Target, the Arabidopsis thaliana serine/threonine-protein kinase-like protein At5g23170: MKEFDYDKLVTAIDRFSPSKLIGKGSHGYVYKALLHHQDVDETRQRVVAIKTPSSLSPSSPSSSSSSKSEQTKKLENEIDVMSSLPYHPHVLSFLGHAEKKLMVVEYMPNESLYQLLHVSTDPLPTWLKRIEIALQIASAVHFLHEHGIIHRDIKSENILFDSNWEAKLADFGLAVDFGGDKKIRPAPAGTIGYLDPCYTLPENLSMKTDVYSYGVVLLEIVSCRKAIDVSRSPASIVDWAVPLIKEGRIGEICGGGGGGSGVFRGMSLRLLRMAARCVSSDVESRPCFGEITAEIVACLAEPLKSLPLWMSVLRRVVKLKRRKKRLRETLTWPGQTCRVW

Starting design, a 92-residue minibinder: GDEEELLEELVEEIFEIIDRYDDEDDLLEIFLRFIRLVERLGPSPEIFYEAMLQVVSYYGEDDPDISDDDAKELAKQAADEVIKAYIMRALS

Folding the sequences together gives this model.
Amino acid sequence: MKEFDYDKLVTAIDRFSPSKLIGKGSHGYVYKALLHHQDVDETRQRVVAIKTPSSLSPSSPSSSSSSKSEQTKKLENEIDVMSSLPYHPHVLSFLGHAEKKLMVVEYMPNESLYQLLHVSTDPLPTWLKRIEIALQIASAVHFLHEHGIIHRDIKSENILFDSNWEAKLADFGLAVDFGGDKKIRPAPAGTIGYLDPCYTLPENLSMKTDVYSYGVVLLEIVSCRKAIDVSRSPASIVDWAVPLIKEGRIGEICGGGGGGSGVFRGMSLRLLRMAARCVSSDVESRPCFGEITAEIVACLAEPLKSLPLWMSVLRRVVKLKRRKKRLRETLTWPGQTCRVW
Amino acid sequence: GDEEELLEELVEEIFEIIDRYDDEDDLLEIFLRFIRLVERLGPSPEIFYEAMLQVVSYYGEDDPDISDDDAKELAKQAADEVIKAYIMRALS
């Protein structure tokens, strides 16, 4: 876990200047900053995001003692959870903190899935891109669950895009370490429209809580409709989509991309039926993320089954990369040729 | 020229895709990203092959078990599979 100098971070965000502010949430504020890379010369710089509790920002016009304590605890929890996780390509990179008061993460220049689907005037993502996003996030949550972490706040606003338009799951302020002795079960929390309606008591928390929220996101990706839209009847995406899925009327669900017709209809139907299982009121019938990722992979692989060599060829390329990494690690240990494994 | 600039961008993008994933379970995701890269940048098959060759040659340069001819064959096979998949998608 990297610890940054508090005063250097405060200087990098121009002492909480509004001109550096890029976001606000229930946990506090997010600032954009430019930092020098510690292990290279001073000309190498990295753009980062710095998360703060509201109590540290002069932009916060009011804060009570209980509100300040809660936001500070959420940030400390987020730092603890993220520092416990190894790297995953679809989990927001944690870079470090300063005194557990400022959290440093990678900067995500292409904003959120919510922005992409509901706010931007740019063309909506292609069908392939939408399914790729769905797989990337499912992979991220599967990784979290394998490490005993429940996110509790999966939503399109917390799915961010890097400079290459790759999706990453962000905002671990509500996350819990559920995989240990399972003794800590906080009061229910989450976001309206994504929160599992079965999660009404602390003991109802499970990994299936994240499955429900992911199911809402999957409906959002396929339909490009908001999770809650009060201008519509019904306002809930779940209440709207689930009956249509049950009736096989996916052409009325699939938005902006042709996924409800032609070659992609079968795949769209499979994904939407999985989404309906994710949001089922029967918690036990919801798929786990191992099953979710496998289903999305199967849907994506179906058109590629006619290509005989691609998997074996790419396996060889990945193995060559891993061998180079191993050879370099062996050669870079002065006076030591031993490598773990 | 324009082709040199495209080649450099392809090489960088291919490195980024391969570097991001370290697991054989990620092979489909890598493949789909290569297909999307071809769709986005529109390279000729020859330029895409050359970009793939630079990346594969880099990963193989210190490996005593991989000859230059092995690297060329692997890069050609990888580029061909991506181009075939892209063409199949464009025709569907």

The site centered on a largely hydrophobic, helical stretch of the target from Val297 to Leu320, followed by basic residues such as Lys321 and Lys325. A neighboring patch included Leu128 and Glu132. Binder helices 2 and 4 supplied most of the packing, while acidic loops met the basic residues. All structures and binding effects here came from prediction, so they are plausible estimates and not measurements.

## Step 1: A78I

A78I, in binder helix 4, was predicted to be helpful and was kept. Alanine had only grazed the target's Val313, whereas isoleucine lay against Val313, Leu314 and Val317. The larger side chain probably filled spare room on this hydrophobic face, outweighing a lost hydrogen bond between binder Gln77 and target Arg316.

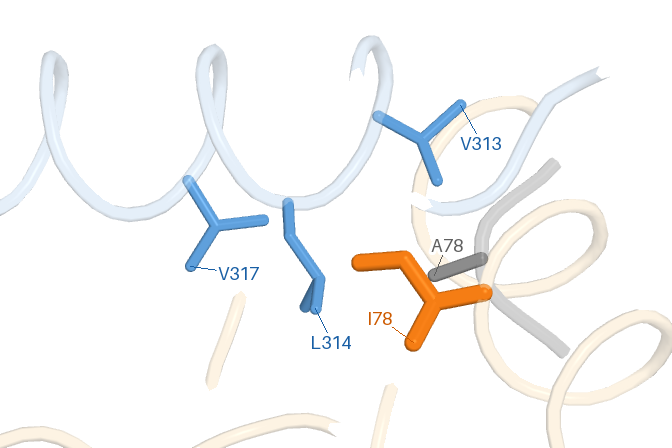
A78I, with the old side chain in gray, the new one in orange, and target Val313, Leu314 and Val317 in blue. Throughout, dashed lines are the polar contacts of just the one model drawn; the text counts only contacts that most of the models share.

## Step 2: I78L and R89M

Together, the helix 4 changes I78L and R89M gave a predicted gain, and both were carried forward. Leucine kept the same partners as isoleucine. Methionine gave up arginine's salt bridge to target Glu132, stayed against Leu128 and added Phe264 and Pro303. These nonpolar neighbors may suit methionine better, although neither change was tested alone.

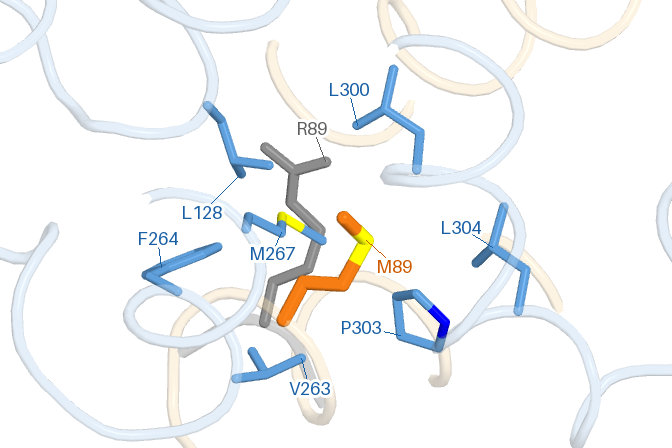
R89M near target Leu128, Phe264 and Pro303, with the old binder laid onto the new pose.

## Step 3: F31Y and Q77Y

With F31Y in helix 2 and Q77Y in helix 4, the binder was predicted to bind far more weakly, and both were dropped. Binder Tyr31 traded target Leu314 for Leu307, while binder Tyr77 added target Leu309 and Trp310. Burying a hydroxyl among hydrophobic residues at position 31 may have been costly, but either change could have been responsible.

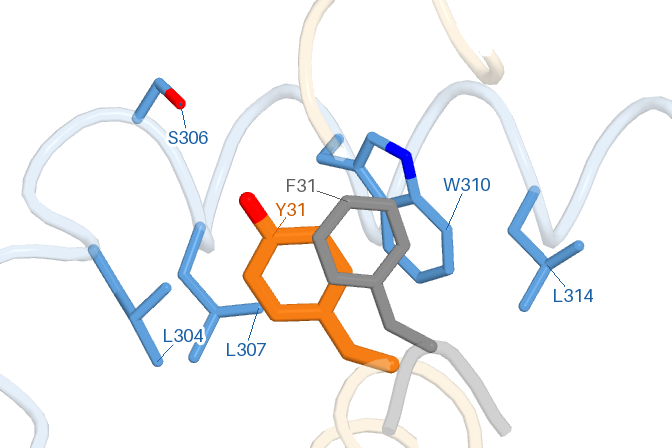
F31Y among target Leu304, Leu307, Trp310 and Leu314.

## Step 4: F15I

F15I, in helix 1, was predicted to be harmless but no improvement, and was not kept. Neither side chain made steady contact with the target, consistent with a position outside the interface.

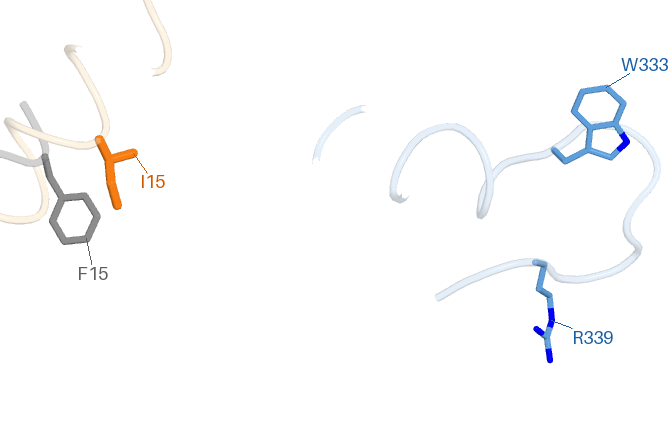
F15I, shown with target Trp333 and Arg339.

## Step 5: L28T

The helix 2 change L28T was computed to be favorable and joined the best design so far. Threonine still touched target Val297 and Leu300 but lacked leucine's contact with Trp310. Elsewhere, binder Arg20 and Glu29 reached target Pro89 and Leu135, respectively. The smaller residue may have let the helix settle more comfortably.

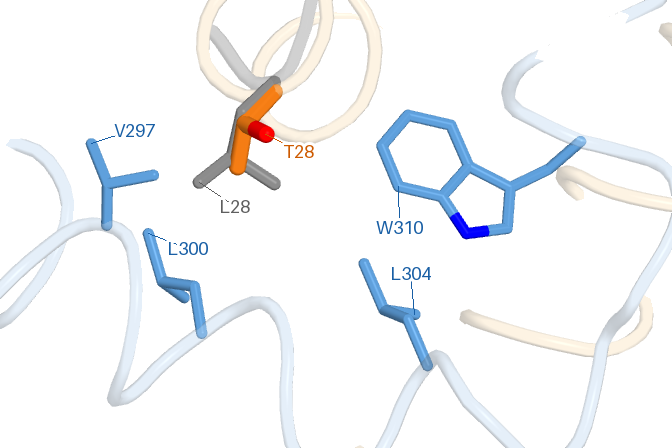
L28T beside target Val297, Leu300, Leu304 and Trp310.

## Step 6: E24Y

Predicted binding hardly moved with E24Y, in the loop before helix 2, so glutamate stayed. Tyrosine lost the salt bridge to target Arg322 but lay along Arg315, Val318, Lys319 and Arg322. The broader packing may have roughly repaid the lost charge pairing.

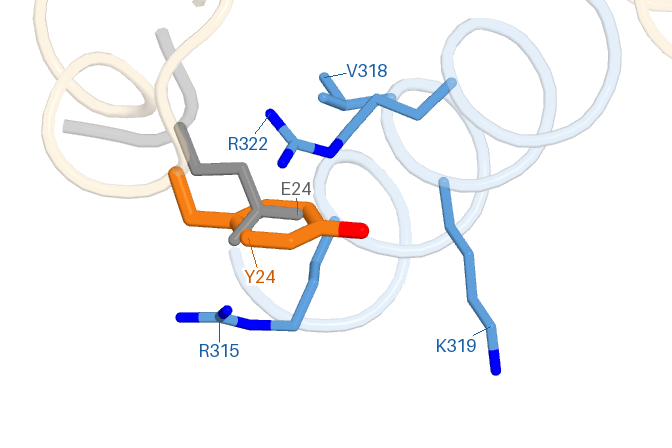
E24Y alongside target Arg315, Val318, Lys319 and Arg322.

## Step 7: R40K

R40K, in helix 2, was a predicted loss and was set aside. Neither residue touched the target steadily, and both are positively charged. Binder Glu29 lost its contact with target Leu135, but the contacts offered no clear explanation.

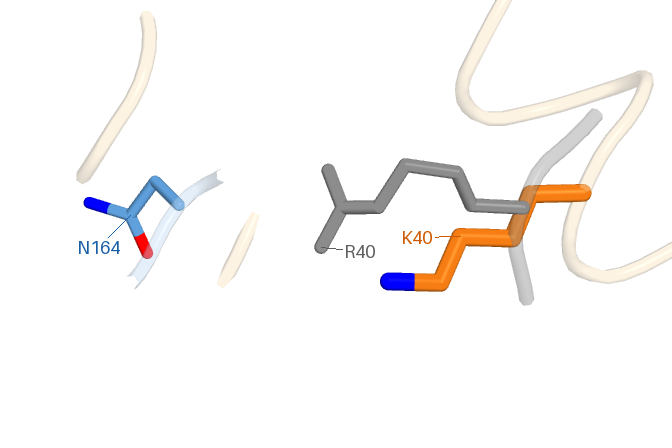
R40K, shown with target Asn164.

## Step 8: L27P

L27P, early in helix 2, was predicted to destabilize the complex and was not retained. Leucine had rested on target Leu314 and Arg315, while proline reached only Met311. Binder Asp22 also lost its salt bridges to target Lys321 and Lys325, suggesting that proline's constrained backbone shifted the adjoining loop.

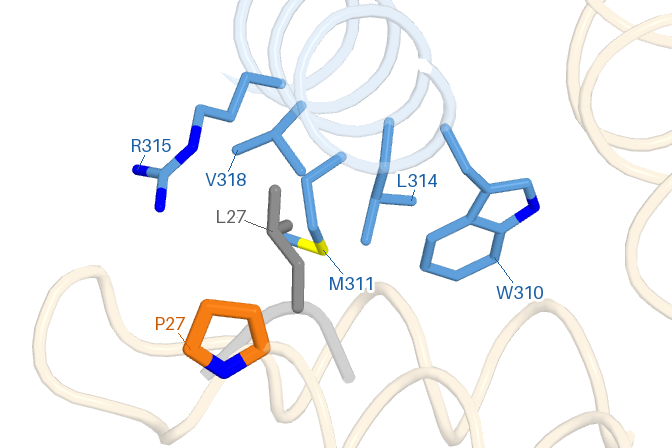
L27P near target Met311, Leu314 and Arg315.

## Step 9: L32R

A large predicted loss followed L32R in helix 2, and the change was discarded. Leucine had sat against target Glu132 and Leu300. Arginine kept the Leu300 contact and formed a salt bridge with Glu132, but binder Thr28 and Glu29 came away from target Val297 and Leu135. The ion pair probably could not pay for placing a charge in a partly hydrophobic pocket.

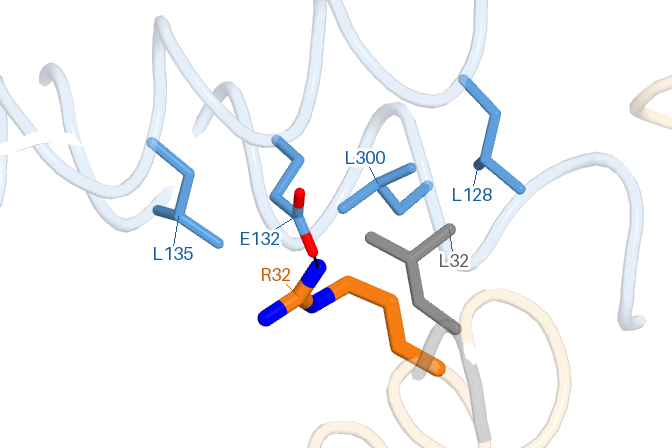
L32R among target Leu128, Glu132, Leu135 and Leu300.

## Step 10: E81D

E81D, in helix 4, was computed to be about neutral and was not adopted. Glutamate had hydrogen-bonded to the target backbone at Leu309 and Trp310, whereas the shorter aspartate merely touched Trp310. Either those bonds mattered little or new contacts compensated, such as a hydrogen bond from binder Glu29 to target His90.

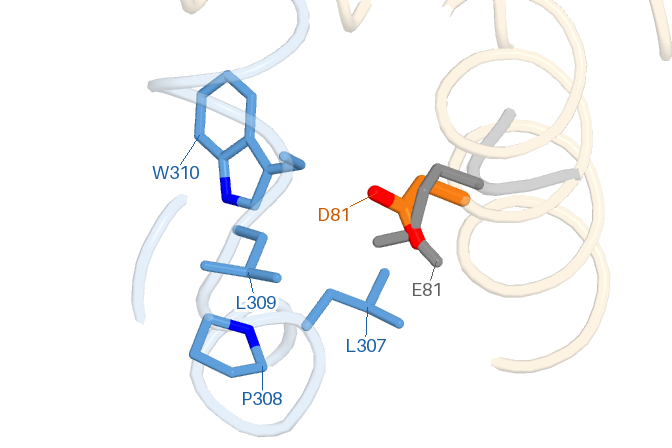
E81D next to target Leu307, Pro308, Leu309 and Trp310.

## Step 11: D22E and K84I

Combining the loop change D22E with K84I in helix 4 was predicted to be very harmful, and neither was kept. Glutamate preserved aspartate's salt bridges to target Lys321 and Lys325. Isoleucine scarcely reached target Leu307, where lysine had rested, and binder Met88 lost target Leu304. These modest differences did not account for so large an effect or show which change caused it.

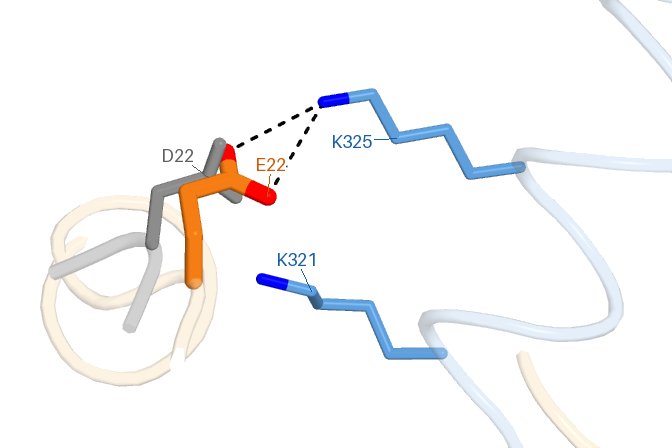
D22E with target Lys321 and Lys325.

## Step 12: E39I

E39I, in helix 2, was computed to be unfavorable, so the best design so far stood. Glutamate had touched and hydrogen-bonded to target Thr126. Isoleucine, whose side chain cannot form such a bond, leaned on Leu128 instead, apparently a poor exchange. Several other contacts along the binder helix also disappeared.

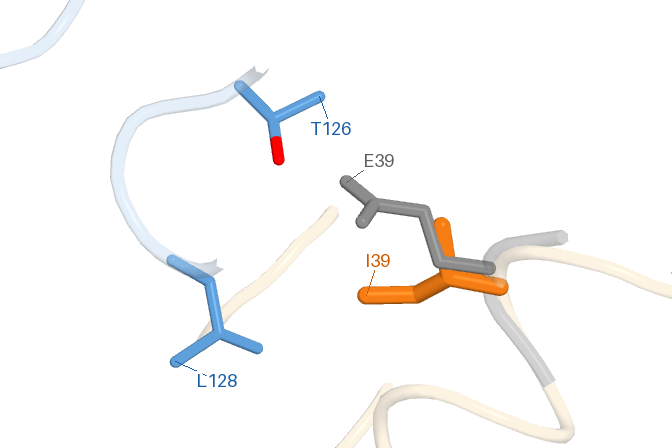
E39I beside target Thr126 and Leu128.

## Step 13: Y59Q

Y59Q, in helix 3, left predicted binding essentially unchanged and was not carried forward. Glutamine lay against target Leu320 and Lys321 as tyrosine had, so the aromatic ring seemed dispensable.

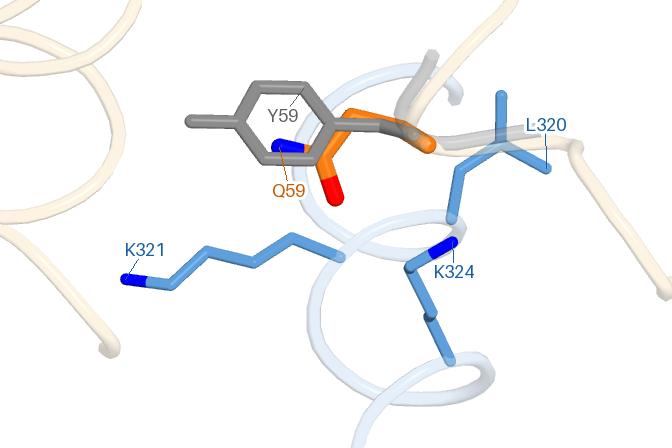
Y59Q near target Leu320, Lys321 and Lys324.

## Step 14: M88W

The variant with M88W, near the end of helix 4, was predicted to bind more weakly and was dropped. Tryptophan kept methionine's contact with target Pro303 but exchanged Leu304 for Val263. Its rigid ring may have fitted this surface less well than a slim, flexible chain.

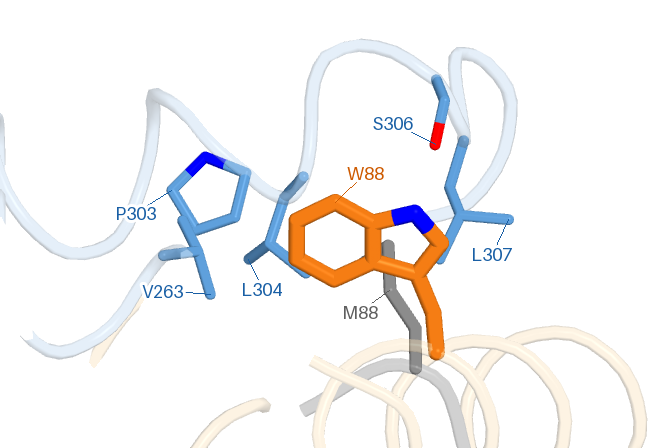
M88W among target Val263, Pro303 and Leu304.

## Step 15: E24W and I66S

The loop changes E24W and I66S were together predicted to be harmful, and both were left behind. Tryptophan lost glutamate's contact with target Arg315 and its salt bridge to Arg322. Serine only brushed target Leu320, which isoleucine had packed against. Each change removed interactions without replacing them, so either or both could have contributed.

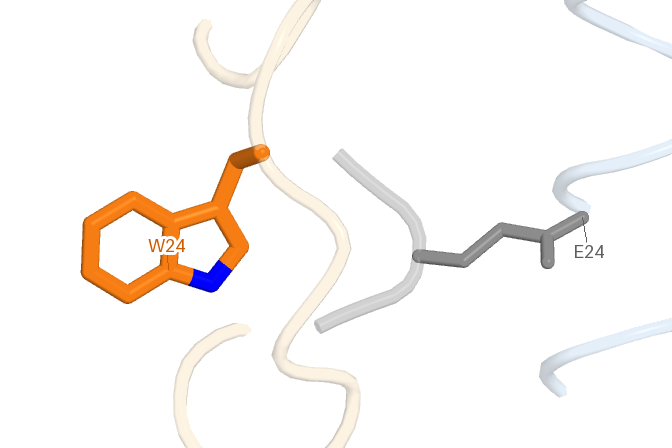
E24W, with the old binder laid onto the new pose and no target residue close enough to draw.

## Step 16: E39D

E39D, in helix 2, brought a predicted loss and was not kept. Aspartate retained the charge but hardly reached target Thr126, and the hydrogen bond vanished. Taken with E39I, this suggested that the position needed both glutamate's length and its polar tip.

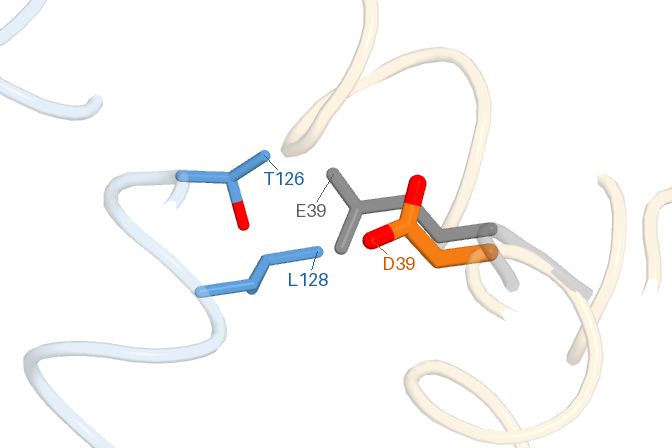
E39D with target Thr126 and Leu128.

## Step 17: L32F

L32F, in helix 2, was predicted to stabilize the complex greatly and was kept. Phenylalanine preserved leucine's contacts with target Glu132 and Leu300 and added Leu128 and Ile131. Nearby, binder Thr28 and Glu29 gained target Ala301 and Val297. The ring probably filled the pocket more completely than leucine, without the cost of burying arginine's charge.

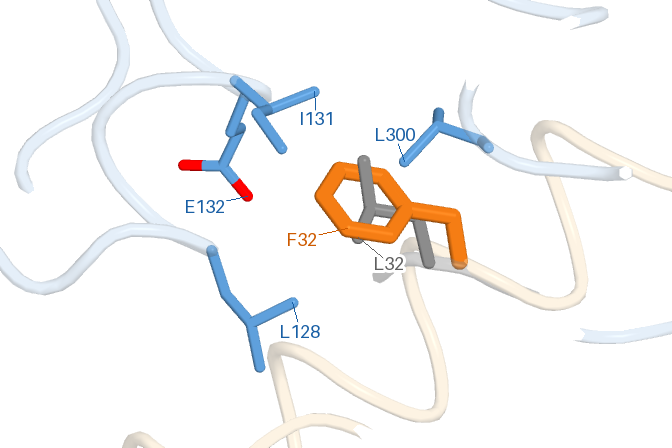
L32F among target Leu128, Ile131, Glu132 and Leu300.

## The final design

The best design overall carried L28T, L32F, A78L and R89M, and was predicted to bind far more tightly than the start, with a confidently modelled interface.

Final sequence: GDEEELLEELVEEIFEIIDRYDDEDDLTEIFFRFIRLVERLGPSPEIFYEAMLQVVSYYGEDDPDISDDDAKELAKQLADEVIKAYIMMALS

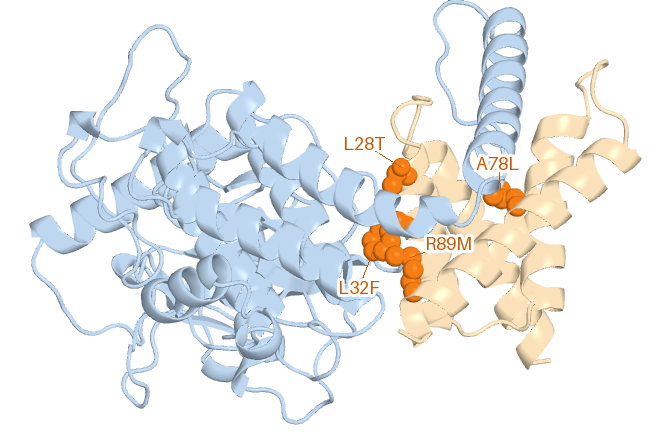
The final complex, with the target in pale blue, the binder in pale orange and side chains that differ from the start as orange spheres.

## What the target wants from a binder

The predictions favored well-fitted hydrophobic side chains on helices 2 and 4. Binder position 32 did best with phenylalanine, reaching target Leu128, Ile131 and Leu300, and position 78 with a large aliphatic residue against target Val313, Leu314 and Val317. Binder Met89 was favored in combination with Leu78. Bulk was not always rewarded: threonine outranked leucine at binder position 28, and methionine outranked tryptophan at 88.

Around this core, the favored design kept binder Glu39 within hydrogen-bonding reach of target Thr126, and acidic loops facing the target's lysines and arginines. Binder positions 24, 59 and 81 tolerated the single changes tried. The predictions argued against arginine at binder position 32, proline at 27, lysine at 40, and a shorter or nonpolar residue at 39. They also disfavored F31Y with Q77Y, D22E with K84I, and E24W with I66S, although these were assessed only as pairs.